User: One acidic residue stands out on this target, a glutamate on a helix with hydrophobic neighbours. I'd like to learn what a nanobody needs in order to sit over it. The target is PTS sugar transporter subunit IIA from Sporolactobacillus: MPVGIILVSHGNFAKEVLASAEMIIGEIENIQAVCMTMDDGSSGLKEKMEQALERFSNREGVLIIADLPGGTPCNVASVLAQSSDGIAVMTGLNLAIVVEASVAGHKSLRDLTEYLVSIGKDSIHQISFKSNSETTEDEYDE
The starting nanobody is: QVQLVESGGGLVQAGGSLRLSCAASGSSSSFSLMGWYRQAPGKQRELVAAINKLGDTKYADSVKGRFTLSRDNAKNTVYLQMNSLKPEDTAVYYCNVFDGLMYWGQGTQVTVSS

The predicted pose of the binder on its target:
Amino acid sequence: MPVGIILVSHGNFAKEVLASAEMIIGEIENIQAVCMTMDDGSSGLKEKMEQALERFSNREGVLIIADLPGGTPCNVASVLAQSSDGIAVMTGLNLAIVVEASVAGHKSLRDLTEYLVSIGKDSIHQISFKSNSETTEDEYDE
Amino acid sequence: QVQLVESGGGLVQAGGSLRLSCAASGSSSSFSLMGWYRQAPGKQRELVAAINKLGDTKYADSVKGRFTLSRDNAKNTVYLQMNSLKPEDTAVYYCNVFDGLMYWGQGTQVTVSS
């Protein structure tokens, strides 16, 4: 089976970004969301992450996508990845990453990680507005 | 400035086939996802199929086995082969491309008569 994906976040962000992705691309089966509550601490979050990893035990590997580098979700994910060659961690969880990940059929953990990092970076743009004198009144020949 | 050029829609009898195509161009040199959505009158727009640069695909359950999505990365063009068409497939079909931003075609009508 292709690489599985676990989203992990402070609060409900992971769950809600997955729900938003489902509005766009339909039901998603290859992604789990793990949310850290105020009551979890590192150990409670680790237990939740281990349960999610068990649900993906038949996969070629697991990519964990955390919200922020240096936060507890990322740090717990990193500890788990250091104990297993089958786990990688990236950060910068956003909606574009989740939409793309929902379609991804990669079997290589390294290839998927590089791909999704690139998607995440490329998804962030300042929206450019053409000058009013050039865009709406001009007849372009192109 | 992303431009989407759609073609291939029309009227067809049930059991027939159509092939939709959509060529994408603009400031982005490539798109991570390309695909098709459809909207019947009074219904919400729904995913039909999506494909990434590597050829991985996702299909709506209602079209699995009948529709085939493919893409030509060199031409930034996505193709939807629609076979065994049913009256329920009647809708406006919208090309969609995604590279962190969503871009939509103007839509092309597909009508399947019984």
How does the starting design meet that glutamate?

Expert: The glutamate is target E100, and two CDR1 residues of the binder meet it: S32 hydrogen-bonds to it, and L33 lies against it and its neighbours V99 and V103. In CDR2, binder D56 bonds to the backbone of target G105, and K58 to the backbone of E27. In CDR3, binder F98 covers target A96 and V99. Both chains are numbered sequentially as shown, so the binder's numbers follow no antibody scheme. The structures are predicted, and every change in binding comes from a model scoring those predicted interfaces, not from an experiment.

User: I'm planning to introduce D56G in CDR2 for the first trial. What happens to binding?

Expert: Predicted binding decreases, so the starting design remains the running best. Binder D56 rests on target V103 and G105 and bonds to the G105 backbone; G56 only grazes that loop. Binder N52 picks up a bond to the V103 backbone, but this doesn't rescue the score. The likely reason is that glycine has no side chain with which to replace the lost bond.

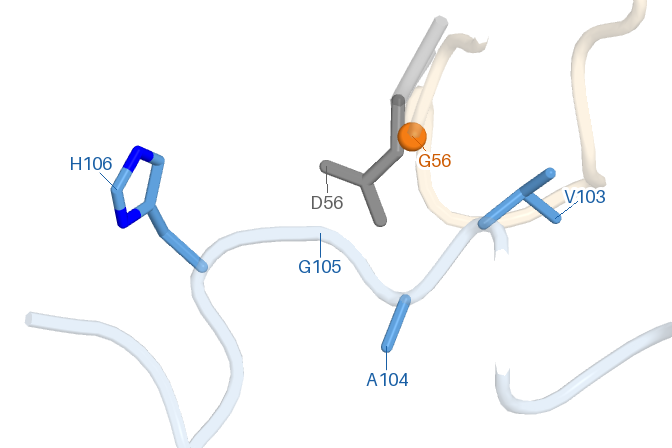
D56G beside target V103, A104, G105 and H106, with the old side chain in gray, the new one in orange and the target in blue. In every panel, a dashed line is a polar contact in that particular model; the description keeps to bonds found in a majority of the models.

User: Does A50R + D56G + T57P, all in CDR2, strengthen the binding of the binder to the target?

Expert: No, binding is predicted to get much weaker, and the starting design stays in front. Binder A50 and T57 make only light contact to begin with, A50 near target I25 and V103, T57 near V103. The model finds no reliable placement for the triple variant, so its new contacts can't be read. D56G already costs predicted binding alone; the large, charged R50 may add crowding, but the trial can't separate it from P57.

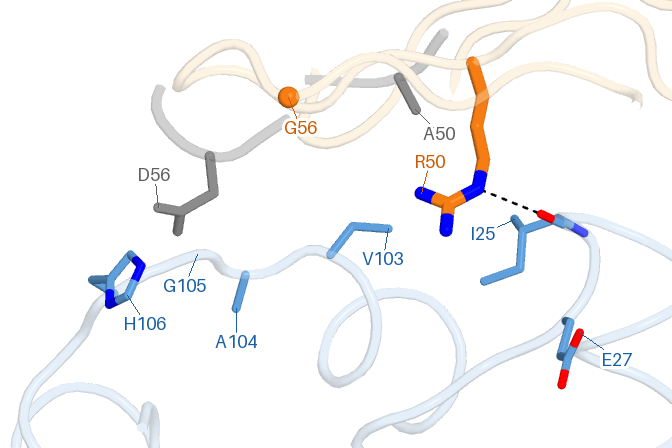
A50R and D56G near target I25, E27, V103, A104, G105 and H106.

User: Judge the L54Y + M102F variant: does binding to the target drop?

Expert: Yes, it is predicted to drop sharply, and the running best is unchanged. Binder L54, in CDR2, leans on target H106, while M102, in CDR3, covers I24. Both replacements are aromatic and bulkier, but the predicted pose is too uncertain to show where they go. The contacts don't explain the loss or say which substitution causes it.

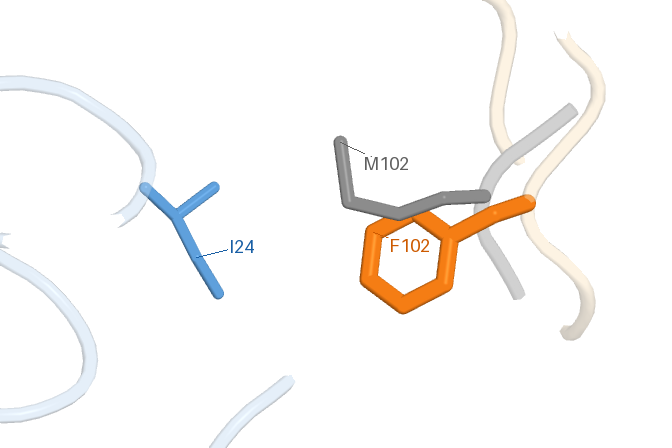
M102F near target I24, with the variant laid onto the earlier design's pose.

User: I'm planning to introduce S32A + L33F in CDR1 and N52D in CDR2. What happens to binding?

Expert: Predicted binding decreases by a large margin, so the starting design is kept. S32 gives up its bond to target E100, since alanine has no polar group to offer. L33 had been covering V99, E100 and V103, and N52 had been skimming E100, V103, A104 and Y115. No dependable pose emerges for the variant. One plausible problem is D52, which brings negative charge near the equally negative E100, but the three changes aren't separated.

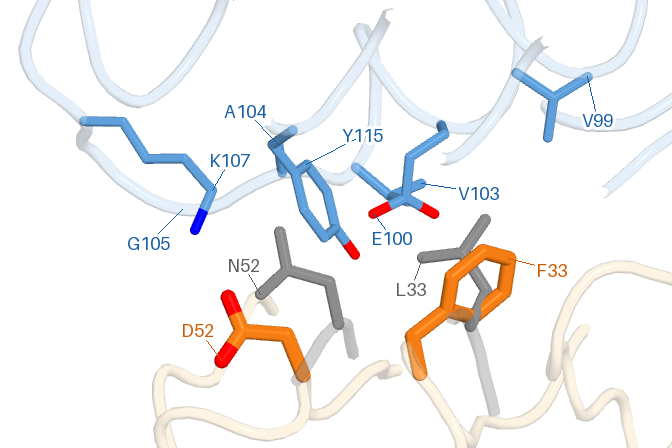
L33F and N52D near target V99, E100, V103, A104, G105, K107 and Y115.

User: Does L33A + L101I strengthen the binding of the binder to the target?

Expert: No, binding is predicted to become far weaker, and the running best stands. Binder L33 fills the space over target V99, E100 and V103; L101, in CDR3, touches H125 and I127. The variant's interface can't be modelled with confidence. Alanine is much smaller than leucine, so lost hydrophobic cover at position 33 is a reasonable suspect, though L101I is not cleared.

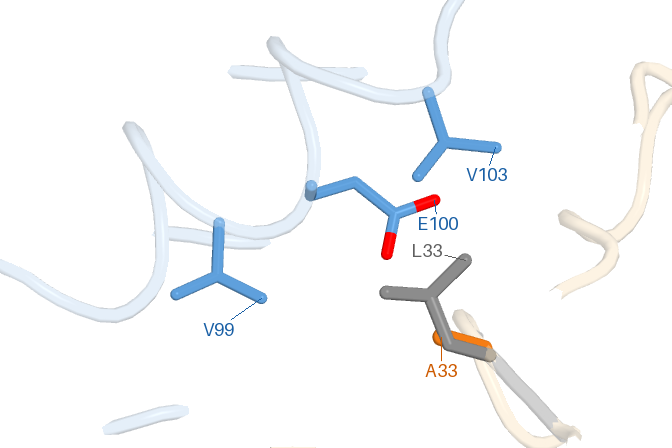
L33A near target V99, E100 and V103, with the variant laid onto the earlier design's pose.

User: Judge the S30I + N52T + D56E variant: does binding to the target drop?

Expert: Yes, a steep drop is predicted, and the starting design holds its place. Binder S30 has no lasting contact with the target, N52 has only light ones, and D56 has its bond to the G105 backbone. D56E keeps the negative charge but lengthens the side chain, which may not suit so close a contact. With no trustworthy pose and three changes at once, that remains a guess.

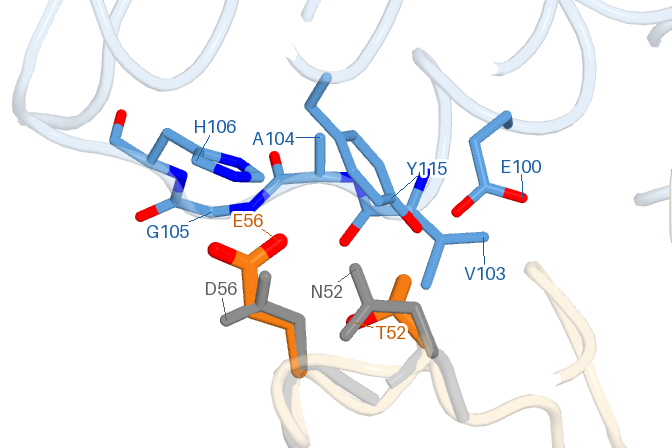
N52T and D56E near target E100, V103, A104, G105, H106 and Y115, with the variant laid onto the earlier design's pose.

User: I'm planning to introduce L33R + K58R, one in CDR1 and one in CDR2. What happens to binding?

Expert: Predicted binding decreases heavily, leaving the running best as it was. Binder K58 lies along target I25 and V103 and bonds to the E27 backbone; R58 keeps the positive charge in a bulkier group. R33 replaces a hydrophobic side chain over V99 and V103 with a charged one, a likely mismatch. The model gives no settled pose, so the pair can't be divided here.

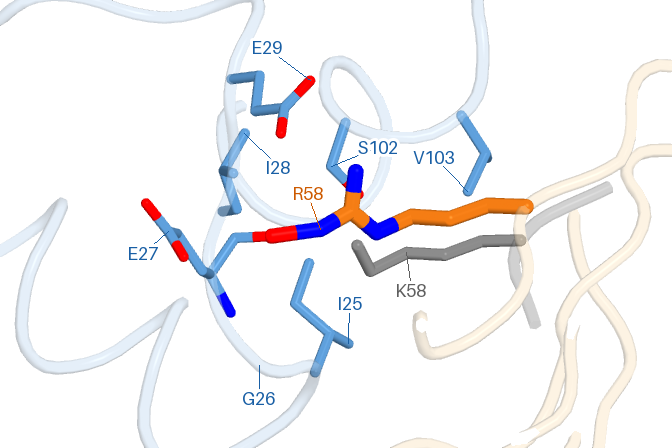
K58R near target I25, G26, E27, I28, E29, S102 and V103.

User: Does N52L + D56A + M102F strengthen the binding of the binder to the target?

Expert: No, binding is predicted to weaken greatly, and the starting design is still the one to beat. A56 has no polar group to keep D56's bond to the target G105 backbone, which probably hurts. L52 swaps a polar side chain for a hydrophobic one, and F102 replaces the methionine over I24. Their shares are unknown, because the modelled pose isn't reliable enough to read.

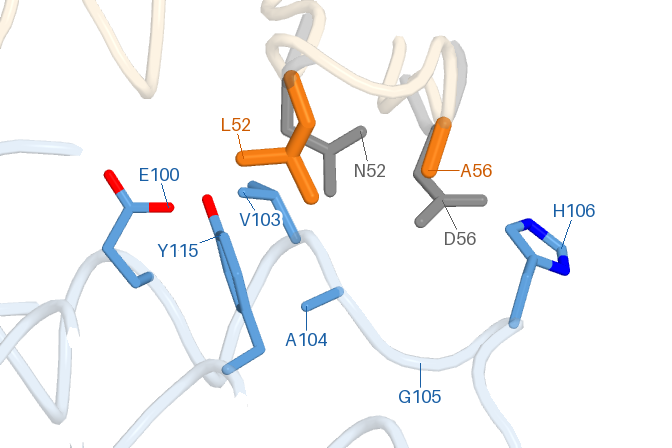
N52L and D56A near target E100, V103, A104, G105, H106 and Y115.

User: Judge the N52F + G100Y variant, with changes in CDR2 and CDR3: does binding to the target drop?

Expert: Yes, it is predicted to drop a long way, so nothing is carried forward. Binder N52 skims target E100, V103, A104 and Y115, and binder G100 brushes A96 and S123. Both substitutions put a large aromatic ring where a smaller residue sat close to the target, so crowding is a fair inference. No firm pose is available to confirm it.

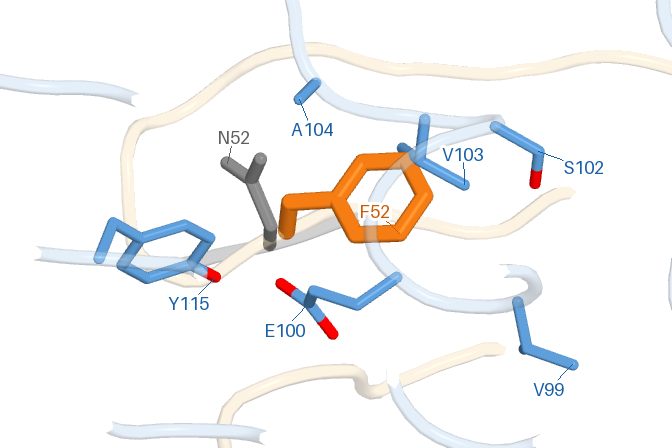
N52F near target V99, E100, S102, V103, A104 and Y115, with the variant laid onto the earlier design's pose.

User: I'm planning to introduce L33R by itself. What happens to binding?

Expert: Predicted binding decreases, and the running best is still the starting design. This time the pose is readable: R33 forms a salt bridge with target E100, but the leucine's contacts with V99 and V103 are gone, and binder F98 also loses V99. The salt bridge apparently doesn't repay the lost hydrophobic contact. L33R is therefore unfavorable even without K58R.

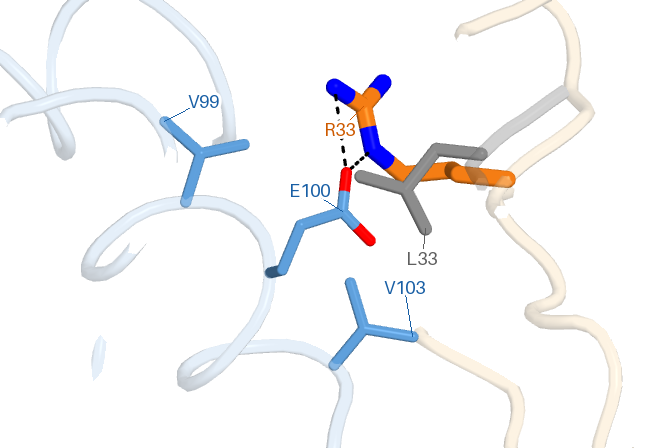
L33R near target V99, E100 and V103.

User: Does F98I, in CDR3, strengthen the binding of the binder to the target?

Expert: Yes, it is predicted to strengthen binding, and the F98I design becomes the running best. The contacts don't explain why. F98 covers target A96 and V99, whereas I98 merely brushes E100, and binder M102 loses its hold on I24. The gain is credited to F98I because it is the only change, but its cause stays open.

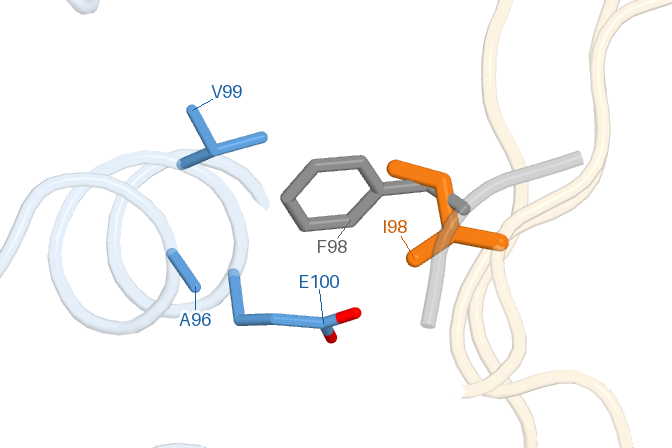
F98I near target A96, V99 and E100.

User: Judge the L54D + D99N variant, built on F98I: does binding to the target drop?

Expert: Yes, a drop is predicted, and F98I alone remains the running best. Binder L54 had leaned on target H106; D54 makes only slight contact there and with A104. N99 just reaches E100 and I119. The whole pose shifts, costing binder D56 its bond to the G105 backbone and K58 its contact with V103. Trading a hydrophobic side chain for a small charged one may weaken the CDR2 contact, but D99N changes at the same time.

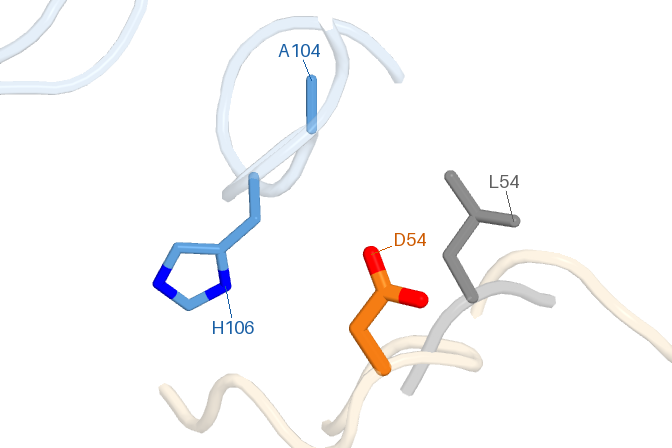
L54D near target A104 and H106.

User: I'm planning to introduce D99N + G100H, neighbours in CDR3. What happens to binding?

Expert: Predicted binding increases, and this pair joins F98I in the new running best. Binder D99 had no steady contact; N99 now lies on target A96 and V99 and bonds to the A96 backbone. Binder G100 had brushed D122, S123 and H125, while H100 has no lasting contact. Elsewhere, binder S32 gains a bond to Y115 and I98 settles on I25. Asparagine is polar without being charged, which may suit a spot near E100, but the pair is not split.

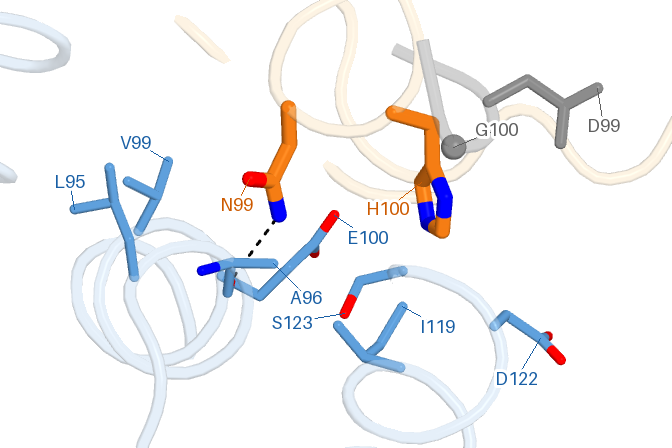
D99N and G100H near target L95, A96, V99, E100, I119, D122 and S123, with the old binder laid onto the new pose.

User: Does D56W + I98W strengthen the binding of the binder to the target?

Expert: No, binding is predicted to fall off severely, and the running best is retained. Binder D56 now touches target V103, A104 and G105; W56 moves off V103 and onto K107. W98 rests on I24 instead of I25. Binder H100 gains contact with H125, but S32 loses its bond to Y115. Two bulky side chains probably disturb the fit, with the blame unassigned between them.

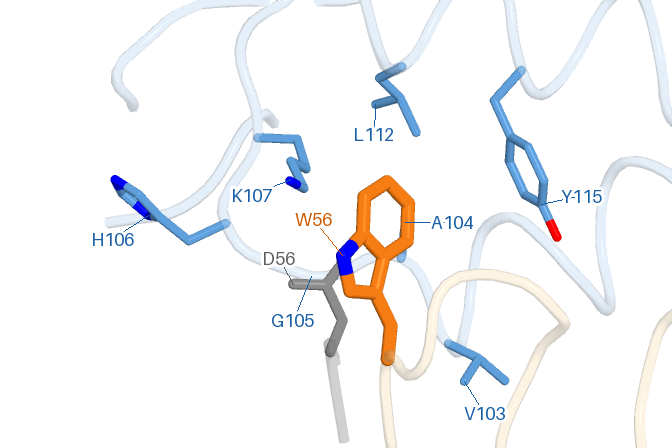
D56W near target V103, A104, G105, H106, K107, L112 and Y115.

User: Judge the D56L variant: does binding to the target drop?

Expert: Yes, it is predicted to drop sharply, so D56 stays in the running best. L56 still touches target V103 and A104 and trades G105 for H106, so contact isn't what goes missing. The likelier loss is aspartate's polar, charged character, which leucine can't supply. As a single substitution, this one points squarely at position 56.

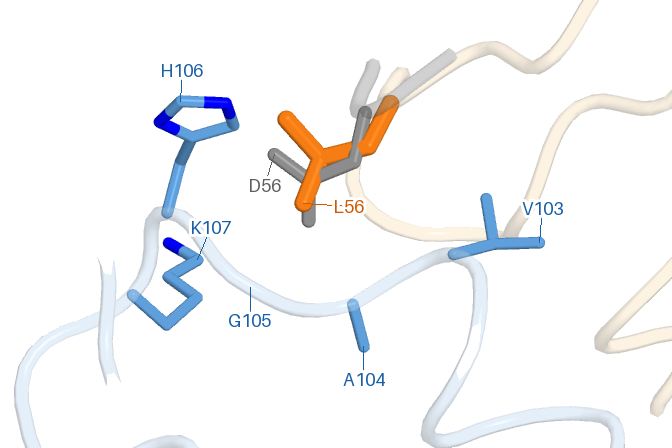
D56L near target V103, A104, G105, H106 and K107.

User: I'm planning to introduce N52Y + L54K in CDR2 and N99A in CDR3. What happens to binding?

Expert: Predicted binding decreases drastically, and the running best is unaltered. Binder L54 now sits against target K107, and N99 holds the A96 backbone. A99 can't make that bond, a probable cost. Y52 and K54 may contribute too, but the model offers no sound pose from which to judge them.

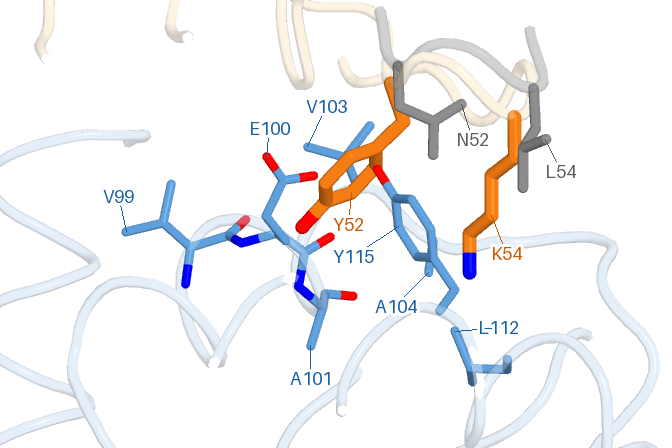
N52Y and L54K near target V99, E100, A101, V103, A104, L112 and Y115, with the variant laid onto the earlier design's pose.

User: Does L54W + L101R + M102E strengthen the binding of the binder to the target?

Expert: Yes, stronger binding is predicted, and all three substitutions enter the running best. Binder W54 spreads over target K107 and Y115, where L54 reached only K107. R101 lightly meets I24, and E102 has no steady contact. Binder N52 gains a bond to the V103 backbone, while D56 lets go of A104. Tryptophan's large aromatic surface may suit Y115, but the trio's gain can't be assigned to it alone.

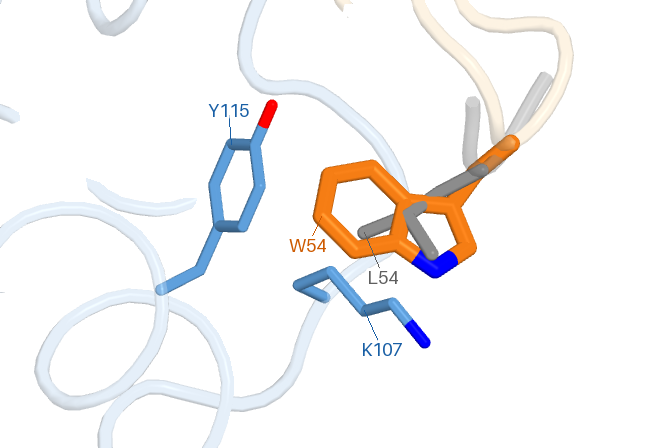
L54W near target K107 and Y115.

User: Judge the N99Y variant: does binding to the target drop?

Expert: Yes, a large drop is predicted, and N99 is kept. Y99 still bonds to the target A96 backbone and lies on A96, V99 and E100, but N99's hydrogen bond to E100 is lost. Binder N52 also loses its V103 backbone bond, and D56 its contact with G105. Tyrosine's greater size probably upsets the surrounding fit.

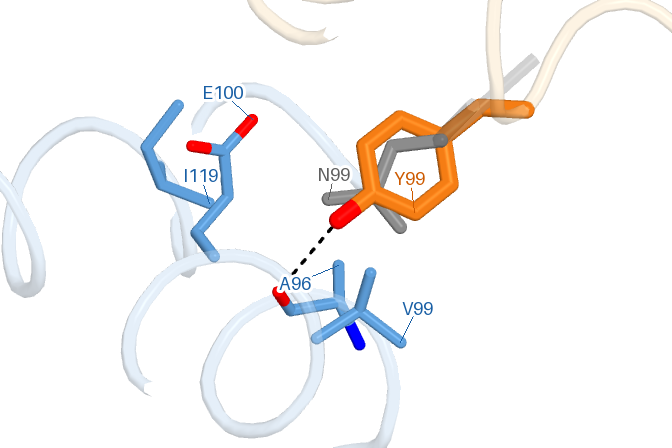
N99Y near target A96, V99, E100 and I119.

User: Which design comes out best overall?

Expert: The best is the running best with F98I, D99N, G100H, L54W, L101R and M102E, predicted to bind far better than the start. Its modelled interface is confident, though whether it really binds is unknown. The sequence is: QVQLVESGGGLVQAGGSLRLSCAASGSSSSFSLMGWYRQAPGKQRELVAAINKWGDTKYADSVKGRFTLSRDNAKNTVYLQMNSLKPEDTAVYYCNVINHREYWGQGTQVTVSS

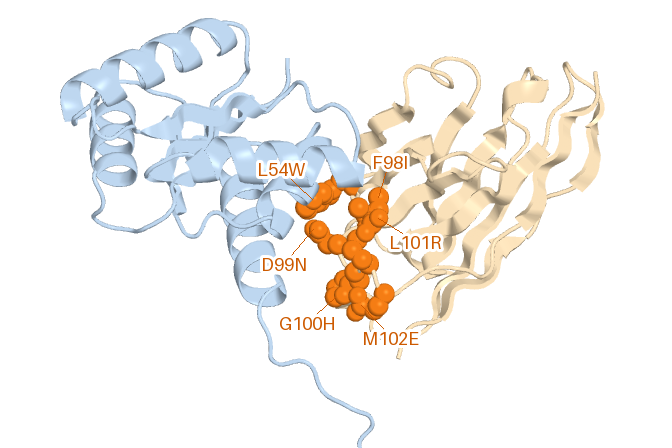
The whole final complex, with the target in pale blue, the binder in pale orange and the side chains that differ from the start as orange spheres.

User: So what does this target want from a binder?

Expert: The predictions favor a hydrophobic core ringed by precise polar contacts. At binder position 33, keep leucine over target V99, E100 and V103: arginine loses on its own, even with a salt bridge, and alanine and phenylalanine appear only in losing combinations. At 56, keep aspartate for the V103 and G105 loop. Glycine and leucine each lose alone, and alanine, glutamate and tryptophan lose in company.

At 99, a compact polar asparagine fits, bonding to the A96 backbone and E100. Tyrosine is too costly alone, and alanine fails within a trio. At 98, isoleucine beats phenylalanine in a clean comparison, for reasons the contacts leave unclear.

Other advice is less certain. Tryptophan at 54 belongs to a winning trio and reaches K107 and Y115, while tyrosine, lysine and aspartate there occur only in losing sets. Keep N52, since every replacement tried sits in a losing combination. Keep S32 for E100 and Y115, and K58 for the backbone of I25 and E27, though each was changed only alongside other residues. Above all, avoid trading the small polar side chains at 56 and 99 for bulk: more contact there does not mean better predicted binding.